Reading side-chain replacements in an antibody against an MbtH domain protein

The surface this antibody covers is a stretch of beta strands and their connecting loops, with a little helix at one edge, on an MbtH domain protein from Xanthomonadales. The binder is an Fv, whose heavy chain (HC) and light chain (LC) are each numbered sequentially rather than by an antibody scheme. All structures and all changes in binding described here are computed, and none has been checked by experiment.

The target sequence is: MVDVVEFLSSGDHPVELSRYASAGELQSRIERGYVLVKFTDTRGGTELGVRLDKSRCAIDGADFDKAAGRVRLLGTLTLDFVDVECEVDIDVASLAGQGRIRVLDAAAATHH

The starting antibody is: VH: DVQLQESGPSLVKPSQTLSLTCSVTGDPFIFNALSWIRKFPGNRLEYMGYVYNGGSTGYNPSLKSRISITRDTSKNQYYLDLNSVTTEDTATYYCANNDGDYWGQGTLVTVSA VL: DIVLTQSPATLSVTPGNSVSLSCRASQSISSRLHWYQQKSHESPRLLIKYASTLESGIPSRFSGSGSGTDFTLSINSVETEDFGMYFCQQSSSSLYTFGGGTKLEIK

In silico complex, binder last:
């Protein structure tokens, strides 16, 4: 079996926001600070709940009313004992794009 | 806050299917995967398997032909089905997130004729 | 399967003394080794993740070390609340496995 953290932290991967039916629903979830992101290149797909860091998201390039443009979303989660950052770039019309995770250094929490 | 709770029968007859539910209360996005673990008499722990929120599963090879783990994300519930049980399946069954920091209280299931 | 072997099976200690518990993996698991405490009639409680990272709310008398195949849980100045079972668990593969446990009991 493949270590999903190691796999998803190596390069960019295709993602879908398959839980949302519309750009408007996506906009609402961004405002609430959580999005569900499905990485589609694992067996059965890997759907991750990402707690957004709104200050590091870029949504100004999107028109959610017209379902146009792109957003870059960035947030954190814990995946199989590993604290990770997840960044996705999403086409608002298709609700699909590219994503990656980055392992957060747990030892860095002790740096002052 | 987040709580997990197992529920289901405490007594199951040999050859039947053991069916358990794990109910999750609190933040609906608290888990990316849910696991089932059992503890036998004599304190041996066995990881049975998991389900990711996307539906991907992995099962312990020793159980692979008998186990099914599923979920209903609209109810925040996760299910364990273990087919064709024997007395050797008598154990305390736990649900836990796949990061090990949230556990249900456990439910003892006795398999006896 | 990755087999985790814990030793000793039982460790008797007088409160106030320090102890170390061993966990040995059948193959390298890097630092993907986690420690749990389980007292009678309770669920397992995560103490340490990634070999050495102390979970929030766990007393600082607990510490962990090791990487690869050899791991140690240390308890400095054991308190009466520390008696119970201790398990190691690996997450190097998606099929997690547990050690057989060490029972920490009063001497």
């Amino acid at each position: 079996m493949v270590d999903v953290v190691e796999f998803l932290s190596s390069g960019d991967h295709p993602v879908e926001l398959s839980r949302y039916a519309s750009a408007g629903e996506l906009q609402s979830r961004i405002e609430r600070g959580y999005v569900l992101v499905k990485f589609t290149d694992t067996r059965g797909g890997t759907e991750l709940g990402v707690r957004l860091d709104k200050s590091r998201c870029a949504i100004d390039g999107a028109d959610f009313d017209k379902a146009a443009g792109r957003v870059r979303l960035l947030g954190t989660l814990t995946l199989d004992f590993v604290d990770v950052e997840c960044e996705v770039d999403i086409d608002v019309a298709s609700l699909a794009g590219q994503g990656r995770i980055r392992v957060l250094d747990a030892a860095a929490a002790t740096h002052h | 806050d987040v709580q997990l709770q197992e529920s289901g029968p405490s007594l199951v007859k040999p050859s039947q299917t053991l069916s358990l539910t794990c109910s999750v209360t609190g933040d609906p996005f608290i888990f990316n995967a849910l696991s089932w673990i059992r503890k036998f008499p004599g304190n041996r722990l066995e990881y049975m398997g998991y389900v990711y929120n996307g539906g991907s599963t992995g099962y312990n090879p020793s159980l692979k032909s008998r186990i099914s783990i599923t979920r209903d994300t609209s109810k925040n519930q996760y299910y364990l089905d273990l087919n064709s049980v024997t007395t050797e399946d008598t154990a305390t069954y736990y649900c836990a997130n796949n990061d090990g920091d949230y556990w249900g209280q456990g439910t003892l299931v006795t398999v006896s004729a | 399967d990755i087999v985790l072997t814990q030793s000793p099976a039982t460790l008797s200690v007088t409160p106030g003394n320090s102890v170390s518990l061993s966990c040995r993996a059948s193959q390298s698991i890097s630092s993907r080794l986690h420690w749990y405490q389980q007292k009678s009639h309770e669920s397992p409680r995560l103490l340490i993740k990634y070999a050495s990272t102390l979970e929030s709310g766990i007393p600082s008398r607990f510490s962990g070390s090791g990487s690869g195949t050899d791991f140690t849980l240390s308890i400095n100045s054991v308190e009466t609340e520390d008696f119970g079972m201790y398990f190691c668990q690996q997450s190097s593969s998606s099929l997690y496995t547990f050690g057989g446990g060490t029972k920490l009991e009063i001497k």

In the starting model, target F81 sits in a loop surrounded by LC H34, L46, Q89, S91 and Y96. The HC lies against the neighboring strands and reaches toward the loop bearing target R43. Each mutant is made from the parent, meaning the best design so far, and is compared with it.

Does LC K49R compromise predicted binding relative to the parent? Yes, it does. LC K49 is a framework residue that forms a salt bridge with target D83. Arginine keeps the positive charge, yet the mutant has no reliable modelled pose, so its contacts cannot be read. The longer side chain and broad guanidinium group may fit poorly where lysine fits. Lysine stays.

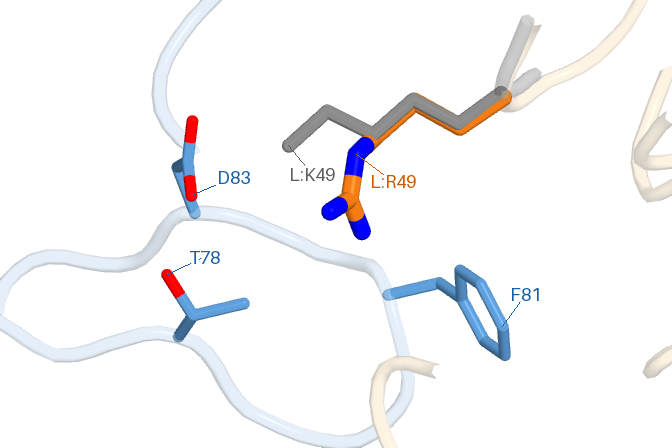
LC K49R near target T78, F81 and D83, with the mutant overlaid on the parent's pose, the old side chain gray, the new one orange and target residues blue. Throughout, dashed lines are the polar contacts of just the one model drawn; the text follows the consensus of the predictions, so the two can differ.

Where is the mutant with HC N32H/D99W/G100Y and LC R32Y predicted to land relative to the parent? Below it. In the parent, HC N32 in CDR-H1 rests on target L48 and hydrogen bonds to the backbone of target G49 and T78. HC D99 in CDR-H3 bonds to the backbone of target D80 and F81, while HC G100 and LC R32 only graze the target. The mutant cannot be placed with confidence. Exchanging small backbone-binding groups for rings plausibly crowds the interface, but no single replacement can be blamed.

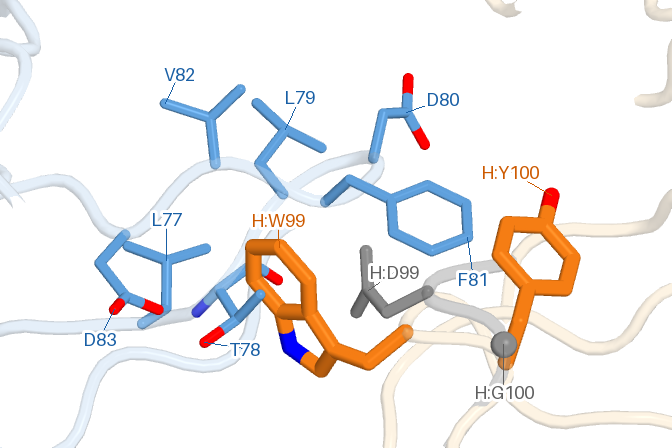
HC D99W/G100Y beside target L77 through D83, with the mutant overlaid on the parent's pose.

In predicted binding, is LC Y50T an improvement or a regression? An improvement. The tyrosine in CDR-L2 lies against target V82, whereas threonine lies against target F81. LC K49 also comes to touch F81, although HC Y52 loses its packing on target D80. A smaller side chain seems to let the LC close around the phenylalanine ring. This mutant becomes the parent.

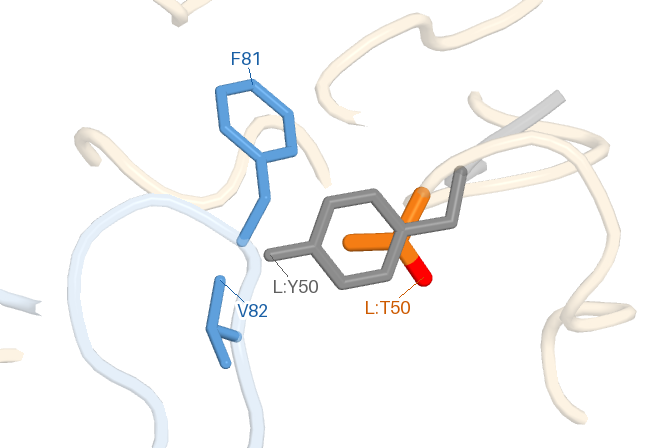
LC Y50T beside target F81 and V82.

Is HC D99T expected to weaken binding? Yes. Aspartate sits near the like charge of target D80, which might look like a flaw, but it also hydrogen bonds to the backbone of target D80 and F81. Threonine touches target T78, D80 and F81 without making those bonds. New contacts from HC I30 and N53 to target Y34 and E47 do not make up the difference, suggesting that the backbone bonds are worth more than relief from the repulsion.

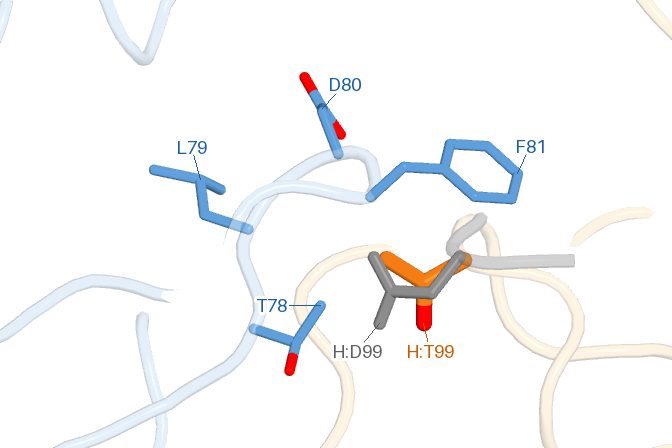
HC D99T beside target T78, L79, D80 and F81.

Where does HC G54L fall against the parent in the predictions? On par. The glycine in CDR-H2 only brushes target E47, while leucine lies across target K38, G45 and E47. There is evidently room for a side chain, but the added contact brings no clear benefit in this comparison, and the parent is kept.

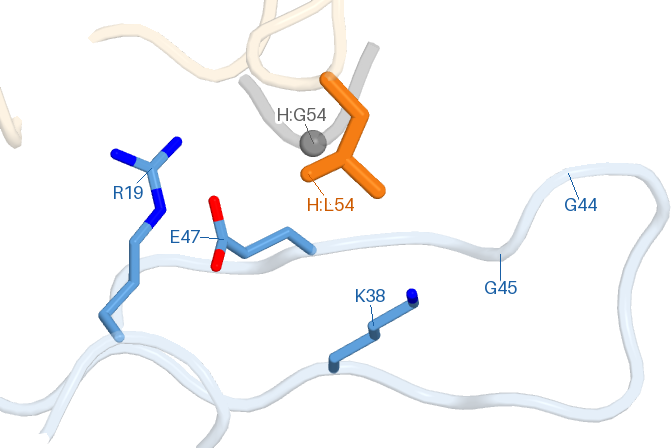
HC G54L among target R19, K38, G44, G45 and E47.

Is HC D99H a predicted step forward or back? A step back. Histidine hydrogen bonds to the backbone of target T78 and rests on T78 and L79, giving up the bonds to the backbone of target D80 and F81. As with threonine, other contacts appear to be a poor substitute for the carboxylate's grip on this loop.

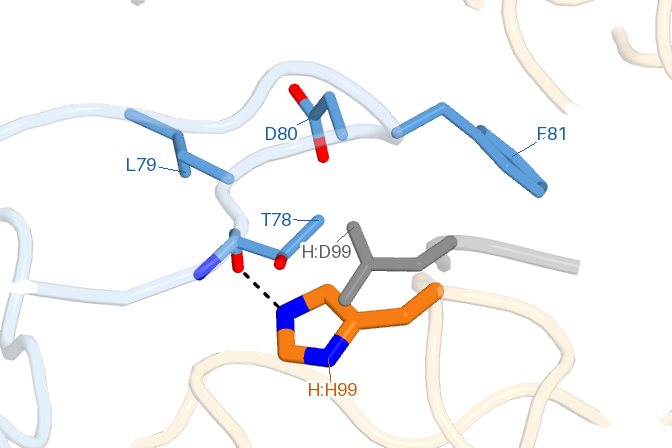
HC D99H beside target T78, L79, D80 and F81.

Does combining HC F29Y/F31I/S56D with LC T50N harm predicted binding? No, it improves it. HC S56 bonds to the backbone of target R43, and aspartate forms a salt bridge with that arginine instead. LC N50 trades threonine's packing on target F81 for a hydrogen bond to its backbone, and LC K49 no longer packs on the ring. HC Y29 still rests on target Y34, but loses the phenylalanine's contact with target L36 and its backbone bond to Y34. HC position 31 has no lasting target contact before or after. The new polar pairings are plausible contributors, though the gain belongs to the set as a whole. All four replacements enter the parent.

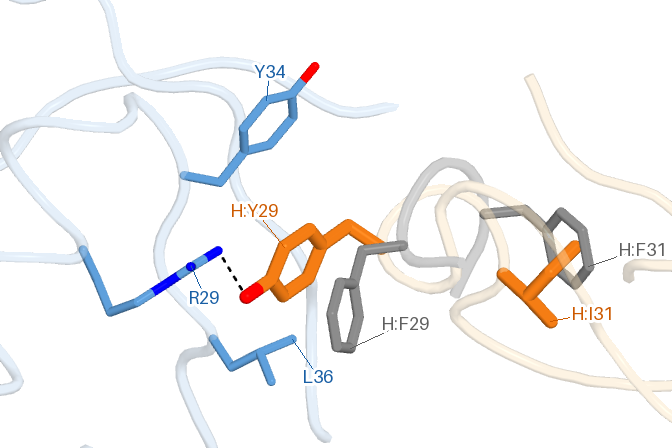
HC F29Y/F31I with target R29, Y34 and L36.

Where is HC G100R expected to stand relative to the parent? Far below it. The glycine in CDR-H3 just reaches target F81, while arginine lies against target T78. HC Y52 and D99 even gain packing, so the contacts do not explain a drop this large. The loop may need glycine's flexibility, or have little tolerance for a long charged side chain next to D99.

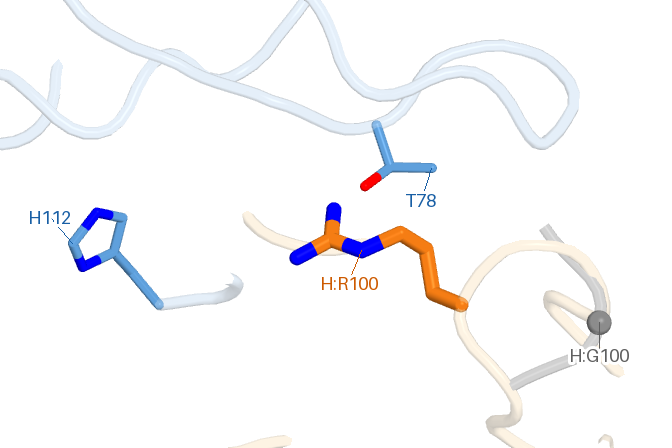
HC G100R near target T78 and H112, with the parent overlaid on the mutant's pose.

For modelled binding, is LC N50R a gain or a loss? A loss. Arginine keeps the hydrogen bond to the backbone of target F81 and adds a salt bridge with target D83, so the contacts alone would suggest the opposite. One possibility is that D83, already paired with LC K49, offers little to a second positive charge. The result also fits the earlier advantage of threonine over tyrosine, since compact side chains seem to suit this spot.

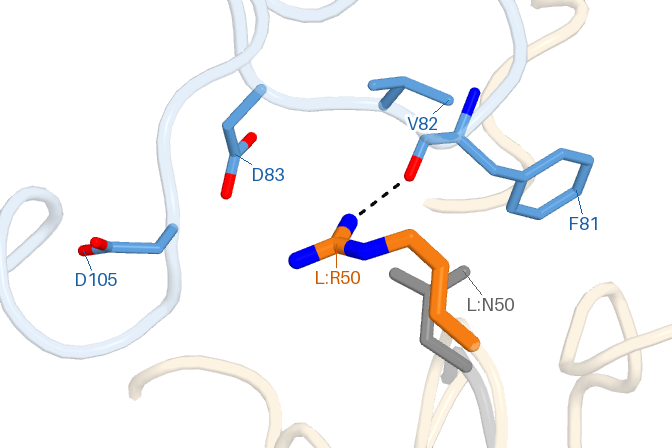
LC N50R near target F81, V82, D83 and D105.

Does HC Y29R cost the parent any predicted binding? Yes, a great deal. The tyrosine in CDR-H1 packs against target Y34. Arginine makes a backbone hydrogen bond to Y34 but loses that packing and brings a positive charge close to target R51. Lost ring contact and charge repulsion probably act together.

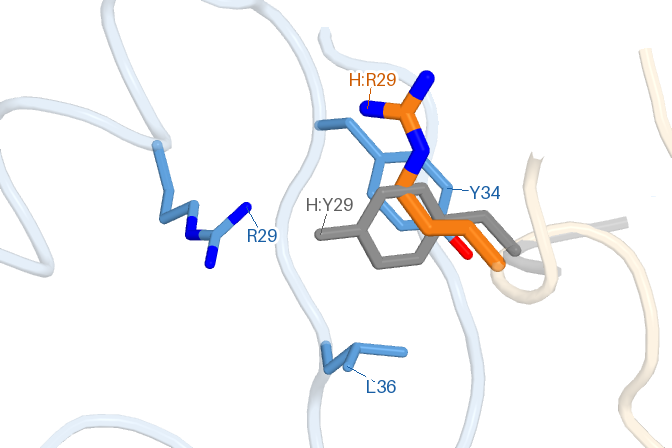
HC Y29R with target R29, Y34 and L36.

Where do the predictions put HC Y29A/G54Y/G55H/D56I? Far below the parent. HC A29 still touches target Y34 and bonds to its backbone, but offers much less surface than a ring. In CDR-H2, Y54 only skims target R19 and G44, H55 rests on target R43, and I56 loses the salt bridge to R43 without finding another steady partner. Removing two neighboring glycines may also strain the turn. These effects cannot be separated here.

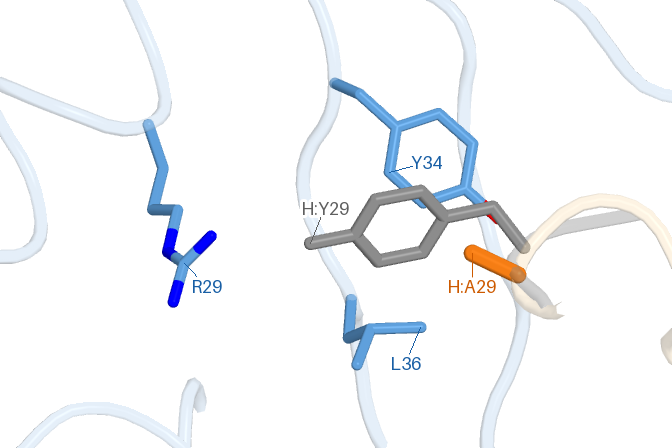
HC Y29A with target R29, Y34 and L36.

Is HC D56L an improvement or a regression in computed binding? Neither; it performs on par. Leucine gives up the salt bridge with target R43 for glancing contacts with target V4, T42, R43, G45 and T46. HC Y50 and Y52 pick up packing on target M1 and T46. Either the salt bridge is worth little or these contacts offset its loss. The parent keeps aspartate.

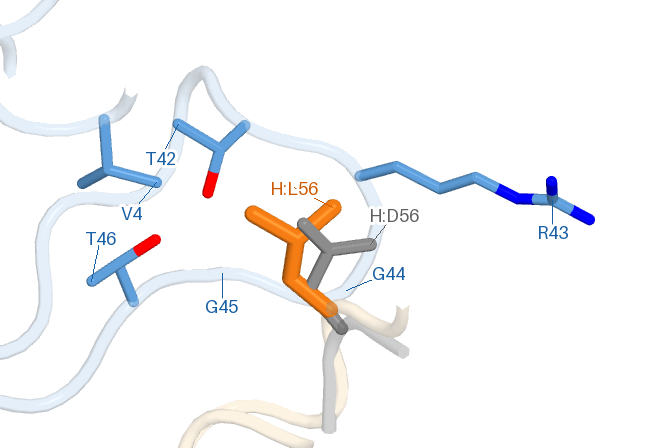
HC D56L near target V4 and T42 through T46.

Is HC D99F predicted to compromise binding? Yes, severely. Phenylalanine lies along target T78 through F81, but its ring cannot make aspartate's hydrogen bonds, and the antibody shifts on the target. LC R32 gains a salt bridge to target D80, while HC Y52 loses its hydrogen bond to D80 and LC L46 and Q89 lose their hold on target F81. Bulk here appears to disturb the F81 pocket as well as the local bonds.

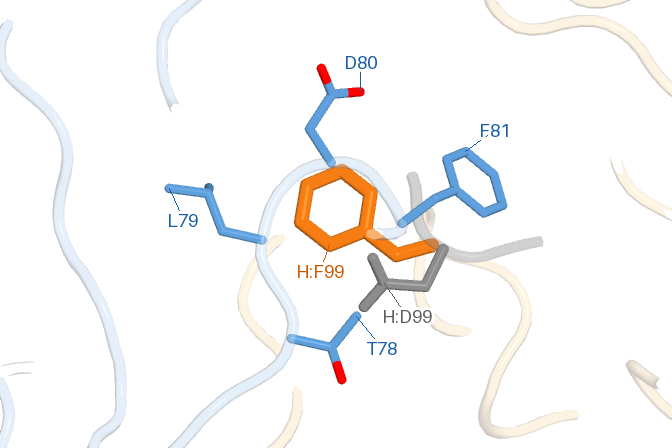
HC D99F beside target T78, L79, D80 and F81.

Where does the mutant with HC N32H/G54Y/G100S and LC R32L land in predicted binding? Far below the parent. No trustworthy pose emerges. Of the four original residues, only HC N32 has substantial contacts, with target L48 and the backbone of G49 and T78. Both mutants carrying HC N32H lack a dependable pose, which casts suspicion on it, but both also change HC G100 and LC R32, so the cause remains open.

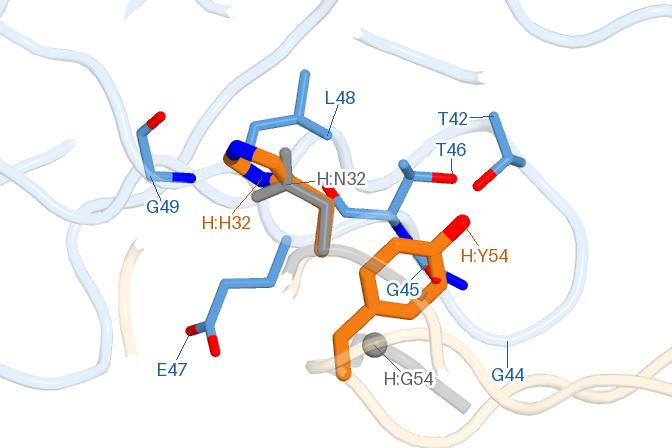
HC N32H/G54Y near target T42 and G44 through G49, with the mutant overlaid on the parent's pose.

On the present parent, is HC G54L a predicted improvement or a regression? An improvement. Glycine only grazes target G44 and G45, while leucine covers target K38, G45, T46 and E47, where it can rest on backbone and the carbon portions of polar side chains. The same replacement was neutral before HC F29Y/F31I/S56D and LC T50N arrived, and it did not then pack on T46. Its value may therefore depend on its surroundings, perhaps including nearby HC D56. Leucine is carried forward.

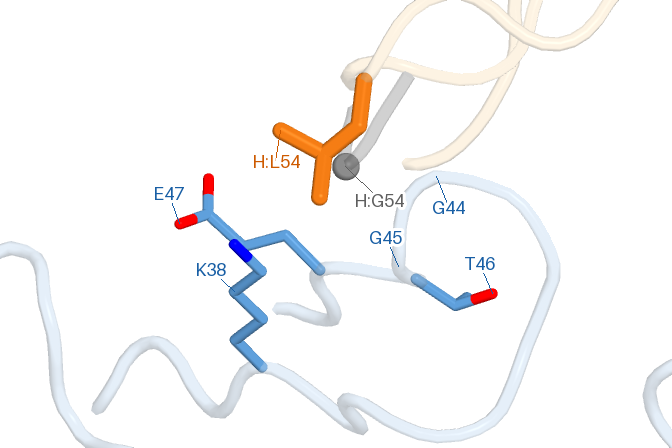
HC G54L against target K38 and G44 through E47.

Does HC P28S reduce predicted binding? No, it improves it. Neither proline nor serine at this CDR-H1 position makes a steady target contact, so the contacts give no direct explanation. Releasing proline's backbone constraint may help neighboring HC Y29 settle against the target. Serine joins the parent.

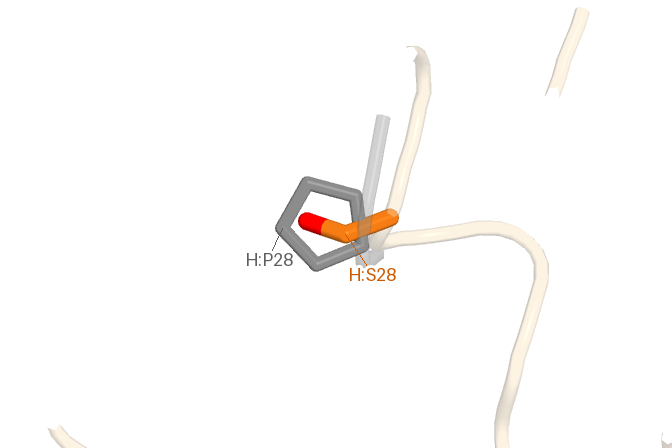
HC P28S, with no target residue close enough to be drawn.

Where is HC D56E predicted to sit relative to the parent? On par. Glutamate keeps the negative charge but only brushes target R43, and the salt bridge is lost, while HC Y52 gains packing on target L79. Together with the leucine result, this suggests that the bridge is dispensable. Aspartate stays.

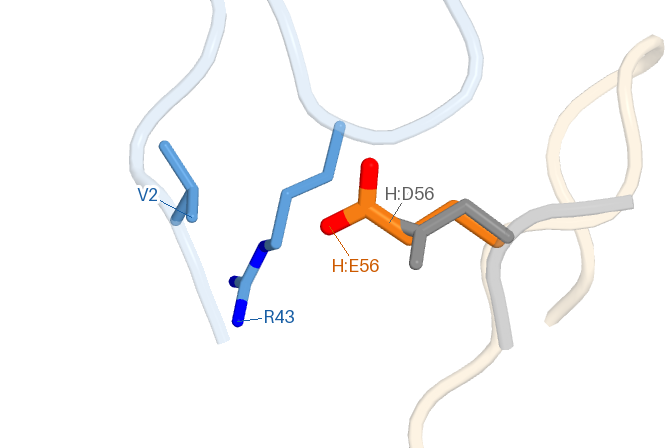
HC D56E near target V2 and R43.

The best design overall carries HC P28S/F29Y/F31I/G54L/S56D and LC Y50N. It is predicted to bind far better than the starting antibody, and its interface is modelled with confidence. In that model, HC Y29 packs on target Y34, G49 and R51 and hydrogen bonds to R51, and LC R32 forms a salt bridge with target D3.

Its sequence is: VH: DVQLQESGPSLVKPSQTLSLTCSVTGDSYIINALSWIRKFPGNRLEYMGYVYNLGDTGYNPSLKSRISITRDTSKNQYYLDLNSVTTEDTATYYCANNDGDYWGQGTLVTVSA VL: DIVLTQSPATLSVTPGNSVSLSCRASQSISSRLHWYQQKSHESPRLLIKNASTLESGIPSRFSGSGSGTDFTLSINSVETEDFGMYFCQQSSSSLYTFGGGTKLEIK

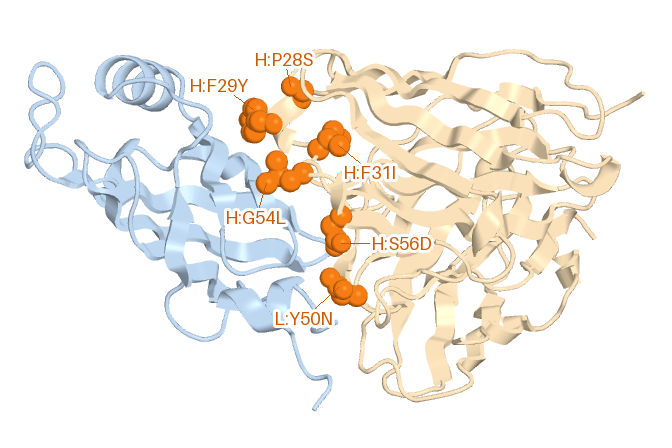
The whole final complex, with the target pale blue, the antibody pale orange and side chains that differ from the start shown as orange spheres.

The predictions favor a binder that encloses target F81, as LC H34, L46, Q89, S91 and Y96 do, and hydrogen bonds to the backbone around it. That calls for aspartate at HC 99 despite the nearby target D80, and a compact polar residue such as asparagine or threonine at LC 50. They also favor keeping lysine at LC 49 opposite target D83, and glycine rather than arginine at HC 100. HC N32 and Y52 supply further hydrogen bonds, though neither is tested alone.

Away from that pocket, the predictions favor an aromatic ring at HC 29 against target Y34, serine over proline at HC 28, and, in the right surroundings, leucine at HC 54 across target K38 and G45 through E47. HC 56 is more permissive, accepting aspartate, glutamate or leucine. They disfavor arginine at HC 29 near target R51, arginine at LC 49 or 50, and any of the tested trades of HC D99's backbone bonds for extra packing.